# Nanobody mutations against UPF0250 protein C8D91_1698

The target was the UPF0250 protein C8D91_1698, from Pseudomonadota.

Target sequence: MIEMTDDIKEPNGFEFPCEYPVKAMGPNTDEFVKKITELVRQHAPEVSSNSVHSRVSSTGKYISVTVLVYAHSRNHLINIYQDLRADKEVVWTL

Starting nanobody: QVQLVESGGGVVQPGRSLRLSCAASGSISNIASMGWYRQAPGKQRELVASIGTSNSYTNYADSVKGRFTISRDNSKNTMYLQMNSLKPEDTAVYYCYAIKRRSGGSPGGPFAAYWGQGTQVTVSS

Structure prediction before any mutation:
Amino acid sequence: MIEMTDDIKEPNGFEFPCEYPVKAMGPNTDEFVKKITELVRQHAPEVSSNSVHSRVSSTGKYISVTVLVYAHSRNHLINIYQDLRADKEVVWTL
Amino acid sequence: QVQLVESGGGVVQPGRSLRLSCAASGSISNIASMGWYRQAPGKQRELVASIGTSNSYTNYADSVKGRFTISRDNSKNTMYLQMNSLKPEDTAVYYCYAIKRRSGGSPGGPFAAYWGQGTQVTVSS
């Protein structure tokens, strides 16, 4: 599983600010979705339910939570992913 | 449409303070966050500070943490940046921004971003 923070370099003319889909996977619970959303909102206050999408894994065991953020810089995203990776329930980030 | 007007920039000596203001007007009901960018000569634009709707969810660049304070007065629809202990490295054009939430299903995505014209801050001996 590839961690997203190593892949957020500015490839192919990528420029900030931009909308960026921050993704984290973990247990398929409403509590996990709420936790990921709040962790991201601490860095991106504009986040609301309208910026969050989720997809349940084929087995139903995991959920992939995508939070659209208005990303201001590479460091802004790095700080978000650091908090996500520090959470013990997060299986991977993308 | 949201209009953002910055004020409070100027020239000061190192160690002094300035307070920037950003007044928002227009269709402001759904502004979910505001903040400040700056751009120094020869450098890329960087986020300085951001704030949510109730003076919570504040974030600061490491270079300004402990010296700058962002705040918001919703009764005046105005955001402030108190800049203390200013250094020559803080010299830049400072831009106010605001982000509105859009309704779900909107074709432009969940956010609309607005920018001010910028105000010059110069810290020089």

The site spanned the target's helical Glu38, Arg41, Gln42, His43, Asn50 and Ser51, loop residues Pro45 to Ser48 and His72, and strand residues Glu19 and Leu68 to Tyr70. Numbering runs sequentially along each chain and follows no antibody scheme.

All structures and binding outcomes here were computed, not measured. Each step mutated the working design, the best nanobody up to that point, and was compared with it.

## Step 1: Y57F and F111L

Binder Tyr57 (CDR2) hydrogen-bonded to target Glu38 and rested on Gln42 and Pro45, while Phe111 (CDR3) lay against target Glu19, Glu46, Leu68 and Val69. For predicted binding, Y57F with F111L was detrimental. The variant could not be placed reliably, and losing either the hydroxyl at 57 or the ring at 111 may have been responsible.

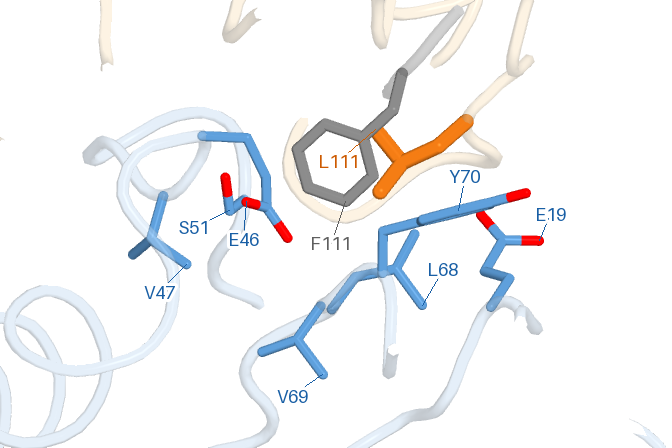
F111L near target Glu19, Glu46 and Leu68, with the old side chain gray, the new one orange and target residues blue. Each close-up shows one of several predicted models, with close polar atoms joined by dashes; the discussion ignores those that don't recur across predictions.

## Step 2: R101Y and F111D

Binder Arg101 (CDR3) hydrogen-bonded to the backbone of target Pro45, Glu46 and Val47, near the like-charged Arg41, and Phe111 sat as before. In predicted binding, the R101Y/F111D variant underperformed the working design. No dependable pose emerged. An aspartate between target Glu19 and Glu46 was probably repelled, though the two mutations were not separated.

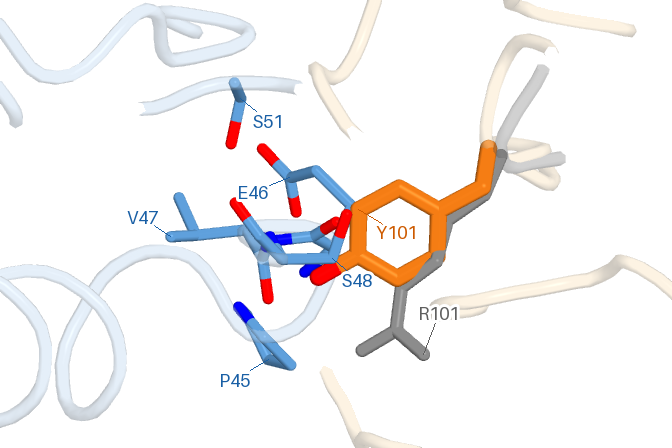
R101Y laid onto the earlier pose, near target Pro45, Glu46 and Val47.

## Step 3: A32L

Binder Ala32 (CDR1) touched target Glu46. The A32L variant was predicted to bind more tightly and became the working design. Leucine met the same glutamate, perhaps covering more of its carbon chain. Binder Phe111 gained a backbone hydrogen bond to target Glu19, and Arg101 traded two backbone bonds for one to target Ser48.

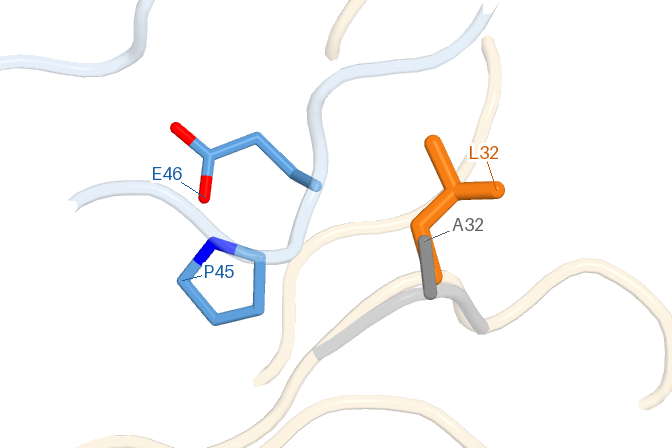
A32L beside target Pro45 and Glu46.

## Step 4: P110L and F111Y

In CDR3, binder Pro110 touched target Leu68, and Phe111 covered target Glu19, Glu46 and Leu68 to Tyr70. With P110L and F111Y, predicted affinity went up, and both were kept.

The pose shifted. Binder Leu110 met target Ser51 and Leu68 and formed a backbone hydrogen bond to Glu19, plausibly through the amide hydrogen that proline lacks. Tyr111 kept the ring contacts and added hydrogen bonds to target Ser51 and the Leu68 backbone. Either mutation could have driven the gain.

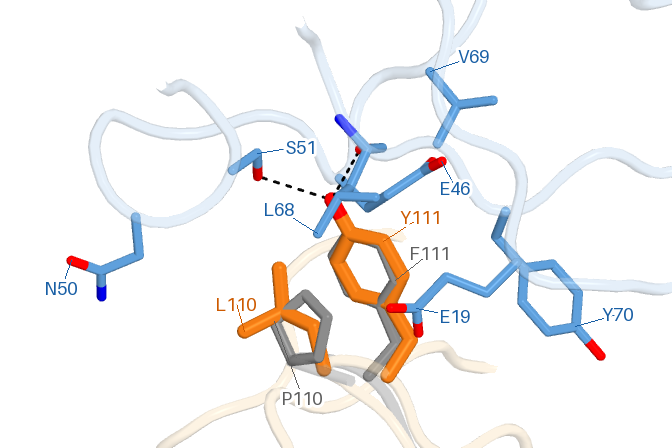
P110L and F111Y with target Glu19, Ser51 and Leu68.

## Step 5: I51S and G52K

Binder Ile51 and Gly52 (CDR2) only grazed target Pro45. Introducing I51S and G52K was predicted to weaken binding greatly. No credible complex resulted. Such faint contacts explained little, but serine may have loosened the nanobody's own packing, or lysine may have lacked room.

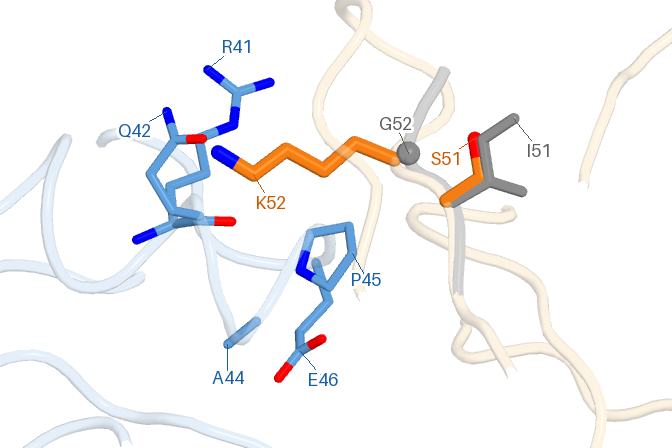
I51S and G52K laid onto the earlier pose, near target Pro45.

## Step 6: R101G

By now, binder Arg101 merely brushed target Asn50. As far as modelled binding went, R101G was detrimental. Glycine made no lasting target contact, while binder Tyr57 gained a hydrogen bond to target Arg41 and left Gln42. These changes offered no clear cause, though glycine may have made CDR3 too flexible.

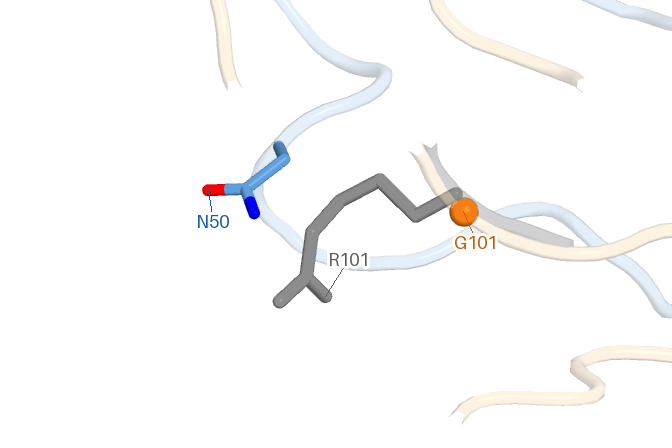
R101G near target Asn50.

## Step 7: I99P

Binder Ile99 (CDR3) leaned on target Glu46 and Tyr70. The I99P variant's predicted binding fell far below the working design's. Its placement was uncertain, possibly because proline distorted the backbone at the base of CDR3.

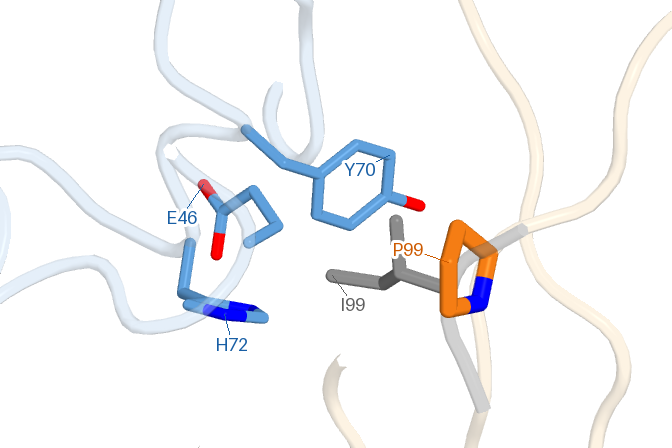
I99P laid onto the earlier pose, near target Glu46 and Tyr70.

## Step 8: Y57V and N59D

Binder Tyr57 bonded to target Glu38 and lay across Arg41, Gln42 and Pro45, while Asn59 (CDR2) skimmed target Gln42 and His43. The Y57V/N59D variant was expected to bind less tightly. Val57 reached only target Pro45, and Asp59 stayed marginal. Lost contact with the helix was the likelier cause, though neither mutation was tried alone.

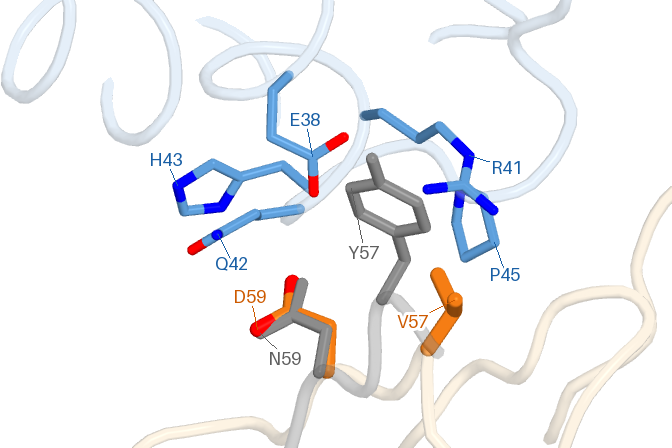
Y57V and N59D with target Glu38, Gln42, His43 and Pro45.

## Step 9: I99L

Binder Ile99 still rested on target Glu46 and Tyr70. With I99L, predicted affinity rose, and the mutation was carried forward. Leucine touched the same pair, but binder Asn59 now met target His43 and Pro45 and hydrogen-bonded to the His43 backbone. Leucine's different branching may have let the nanobody settle closer.

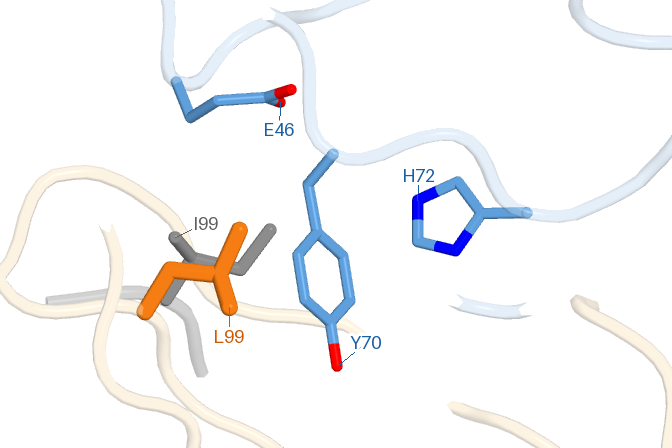
I99L with target Glu46, Tyr70 and His72.

## Step 10: R101D

Binder Arg101 lay against target Asn50. Introducing R101D was predicted to weaken binding sharply. The variant found no reliable pose in this background, which one lost contact did not explain.

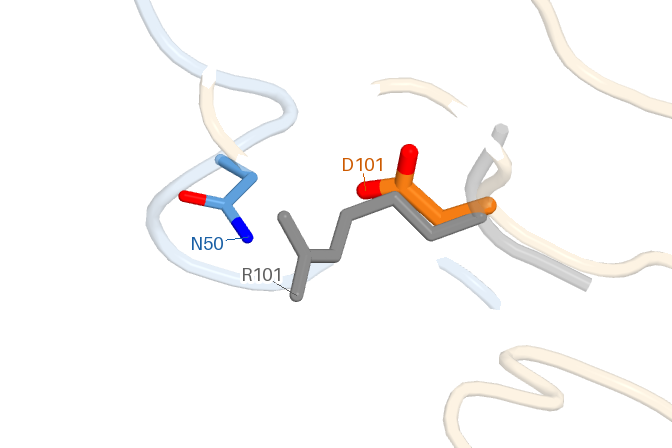
R101D laid onto the earlier pose, near target Asn50.

## Step 11: R101D and G104P

Binder Arg101 touched target Asn50, while Gly104 (CDR3) had no stable target contact. For predicted binding, R101D with G104P was highly detrimental. The pose again remained unresolved, so stiffening the loop with proline apparently did not offset the aspartate.

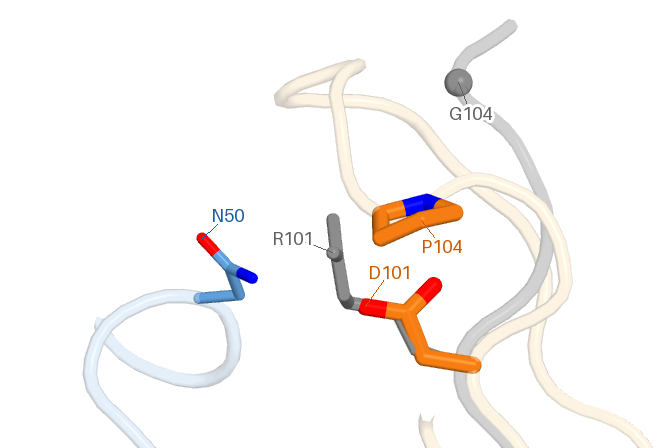
R101D and G104P laid onto the earlier pose, near target Asn50.

## Step 12: Y57W

Binder Tyr57 held target Glu38, Arg41, Gln42 and Pro45. The Y57W variant underperformed the working design by a wide margin in predicted binding. The nanobody docked differently, with Trp57 on target His53 and Leu68. The larger ring, lacking tyrosine's hydroxyl, probably fitted the original spot poorly.

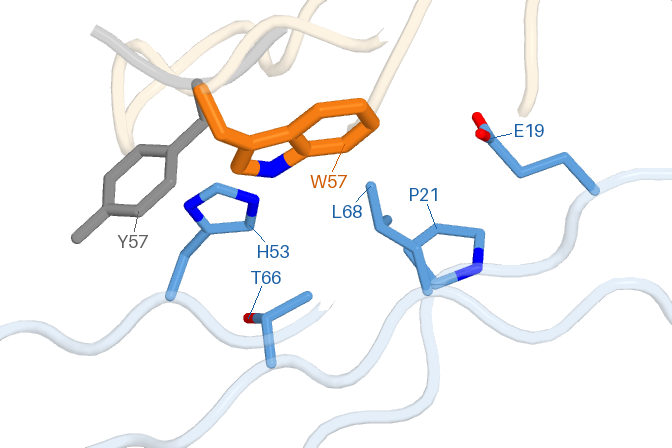
Y57W, with the old binder laid onto the new pose, near target His53 and Leu68.

## Step 13: Y57A

Binder Tyr57 had the same contacts, including its hydrogen bond to target Glu38. The Y57A variant was predicted to bind less tightly. Alanine scarcely reached target Pro45, and binder Asn59 lost touch with that proline. A methyl group was presumably too short to span the gap to the helix.

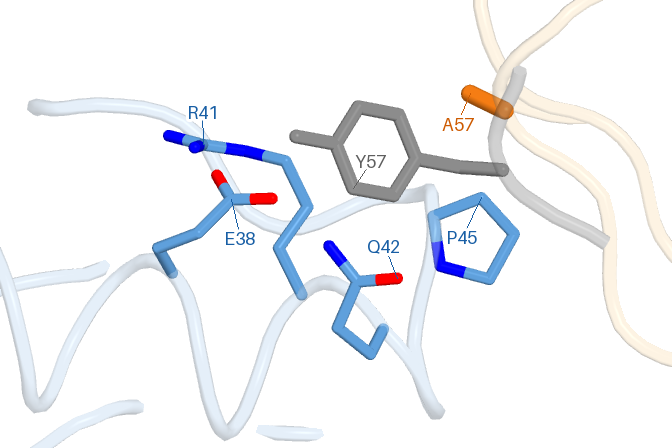
Y57A with target Glu38, Arg41, Gln42 and Pro45.

## Step 14: L99I and Y111F

Binder Leu99 touched target Glu46 and Tyr70, and the Tyr111 side chain hydrogen-bonded to target Ser51 and the Leu68 backbone. With the reversions L99I and Y111F, predicted affinity dropped steeply. Both residues kept their packing partners, but those two hydrogen bonds vanished and binder Asn59 left target Pro45. Step 9 had already favored leucine, so the missing hydroxyl was probably only part of the cost.

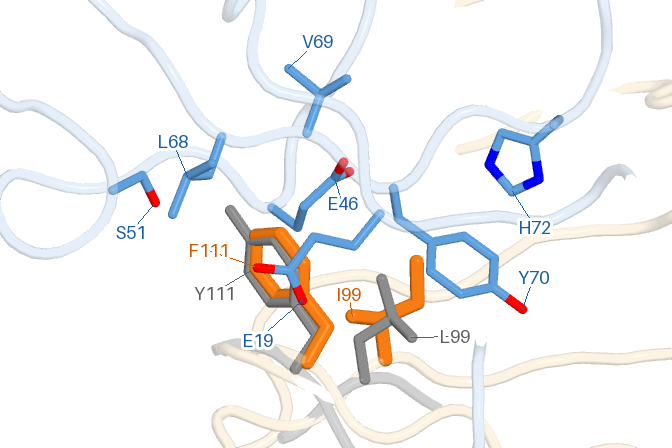
L99I and Y111F with target Glu46, Ser51, Leu68 and Tyr70.

## Step 15: Y111I

Besides making those hydrogen bonds, binder Tyr111 covered target Glu19, Glu46 and Leu68 to Tyr70. Introducing Y111I was predicted to weaken binding severely. Isoleucine retained only target Glu19 and Tyr70, and binder Leu110 lost target Ser51. Hydrophobicity alone seemed insufficient without the ring's reach and polar tip.

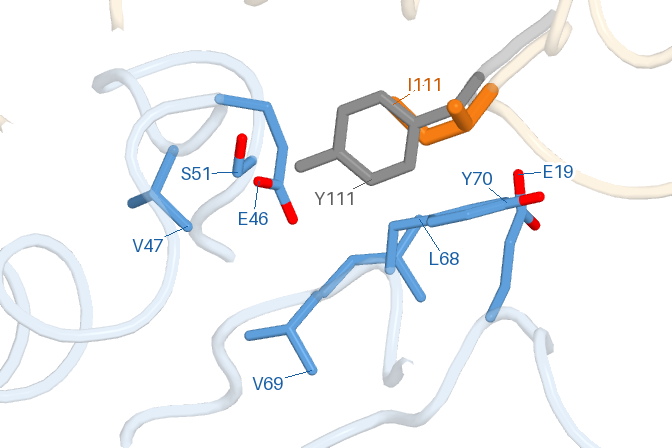
Y111I with target Glu19, Ser51, Leu68 and Tyr70.

## Step 16: S33A and R101D

Binder Ser33 (CDR1) touched target Pro45 and Glu46, and Arg101 touched target Asn50. For predicted binding, S33A with R101D was beneficial, and both joined the working design.

Binder Ala33 contacted only target Glu46, and Asp101 hydrogen-bonded to target Asn50. R101D alone had fared far worse in step 10, so its effect appeared to depend on position 33. The contacts did not show why, and S33A was never tried alone.

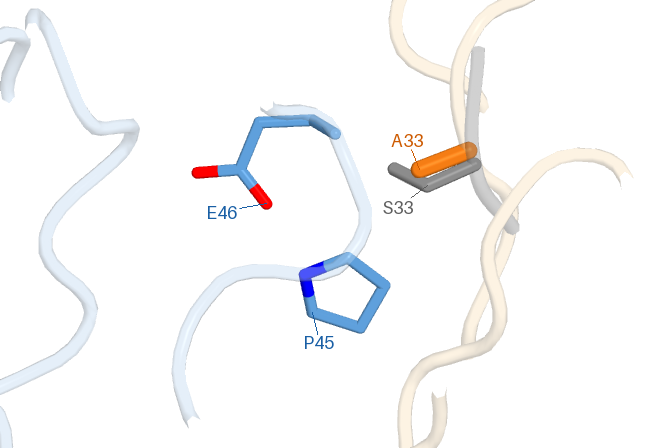
S33A beside target Pro45 and Glu46.

## Step 17: L99P

Binder Leu99 sat on target Glu46 and Tyr70. The L99P variant fell far short of the working design in predicted binding. As in step 7, no trustworthy pose appeared, again suggesting that proline disrupted the base of CDR3.

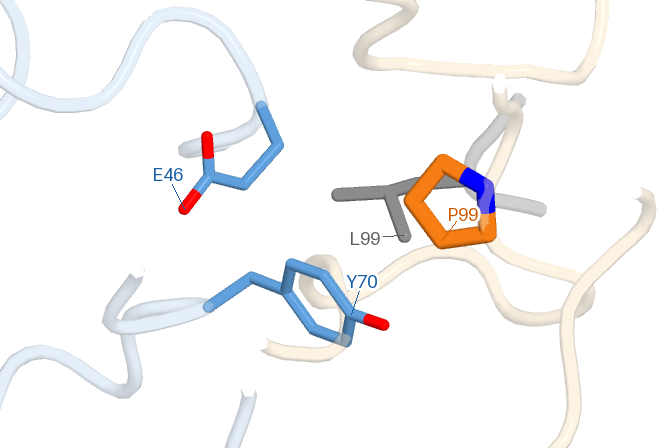
L99P laid onto the earlier pose, near target Glu46 and Tyr70.

## Step 18: T58V and N59R

Binder Thr58 (CDR2) grazed target Gln42 and Pro45, while Asn59 bonded to the target His43 backbone and touched Pro45. The T58V/N59R variant was expected to bind much less tightly. In a different pose, Val58 had no persistent contact, and Arg59 formed a salt bridge with target Glu19 and touched Glu46. That charge pair apparently could not make up for the original arrangement.

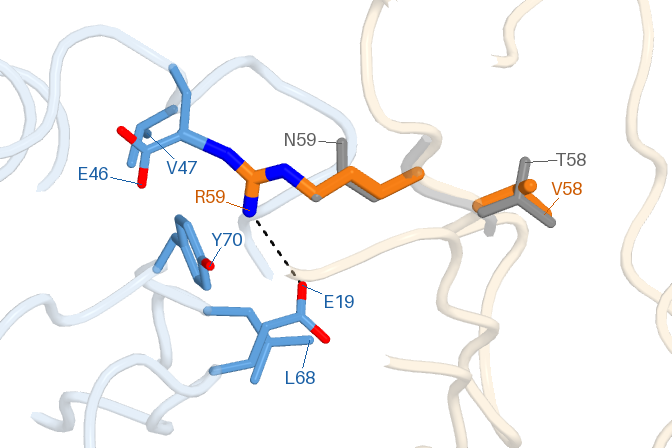
T58V and N59R, with the old binder laid onto the new pose, near target Glu19 and Glu46.

## Step 19: Y57L

Binder Tyr57 bonded to target Glu38 and lay on Arg41 and Pro45. With Y57L, predicted affinity went down. Leucine kept target Arg41 and Pro45, and binder Ser50 gained contact with Pro45. Nothing replaced the link to target Glu38, which likely explained the decline.

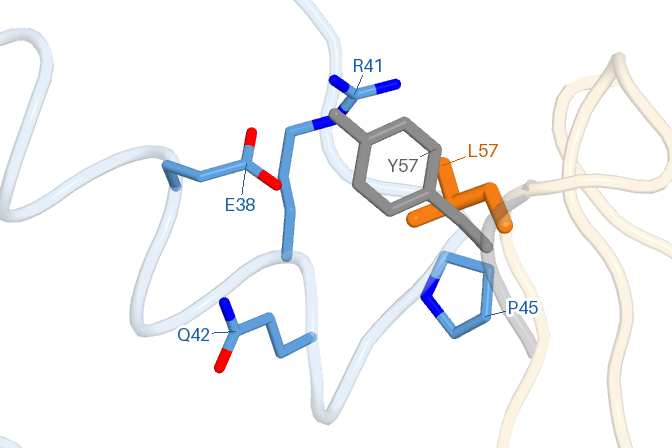
Y57L with target Glu38, Arg41 and Pro45.

## The final design

The best design came from step 16 and carried A32L, S33A, I99L, R101D, P110L and F111Y. Its modelled interface was confident, and it was predicted to bind far better than the starting nanobody.

Final sequence: QVQLVESGGGVVQPGRSLRLSCAASGSISNILAMGWYRQAPGKQRELVASIGTSNSYTNYADSVKGRFTISRDNSKNTMYLQMNSLKPEDTAVYYCYALKDRSGGSPGGLYAAYWGQGTQVTVSS

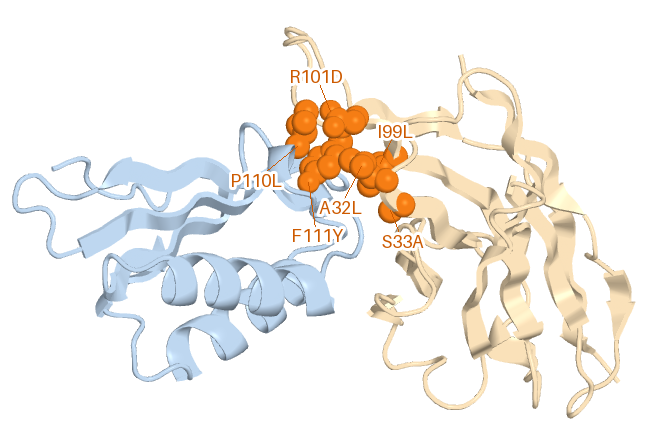
The final complex, with the target pale blue, the binder pale orange and side chains that differ from the start as orange spheres.

## What the target wanted

The predictions favored two binder tyrosines, each combining ring packing with hydrogen bonds: Tyr57 reaching target Glu38, and Tyr111 covering the strands while bonding to target Ser51 and the Leu68 backbone. They preferred leucine at binder positions 32 and 99, both against target Glu46, and Leu110 came in alongside Tyr111. Binder Asn59 suited the target His43 backbone, while Asp101 was favored only together with Ala33. Binder Tyr37, Leu47 and Tyr97 surrounded target His72 but were never varied.

The predictions argued against replacing either Tyr57 or Tyr111, and against proline at 99, glycine at 101, and the CDR2 pairs I51S/G52K and T58V/N59R.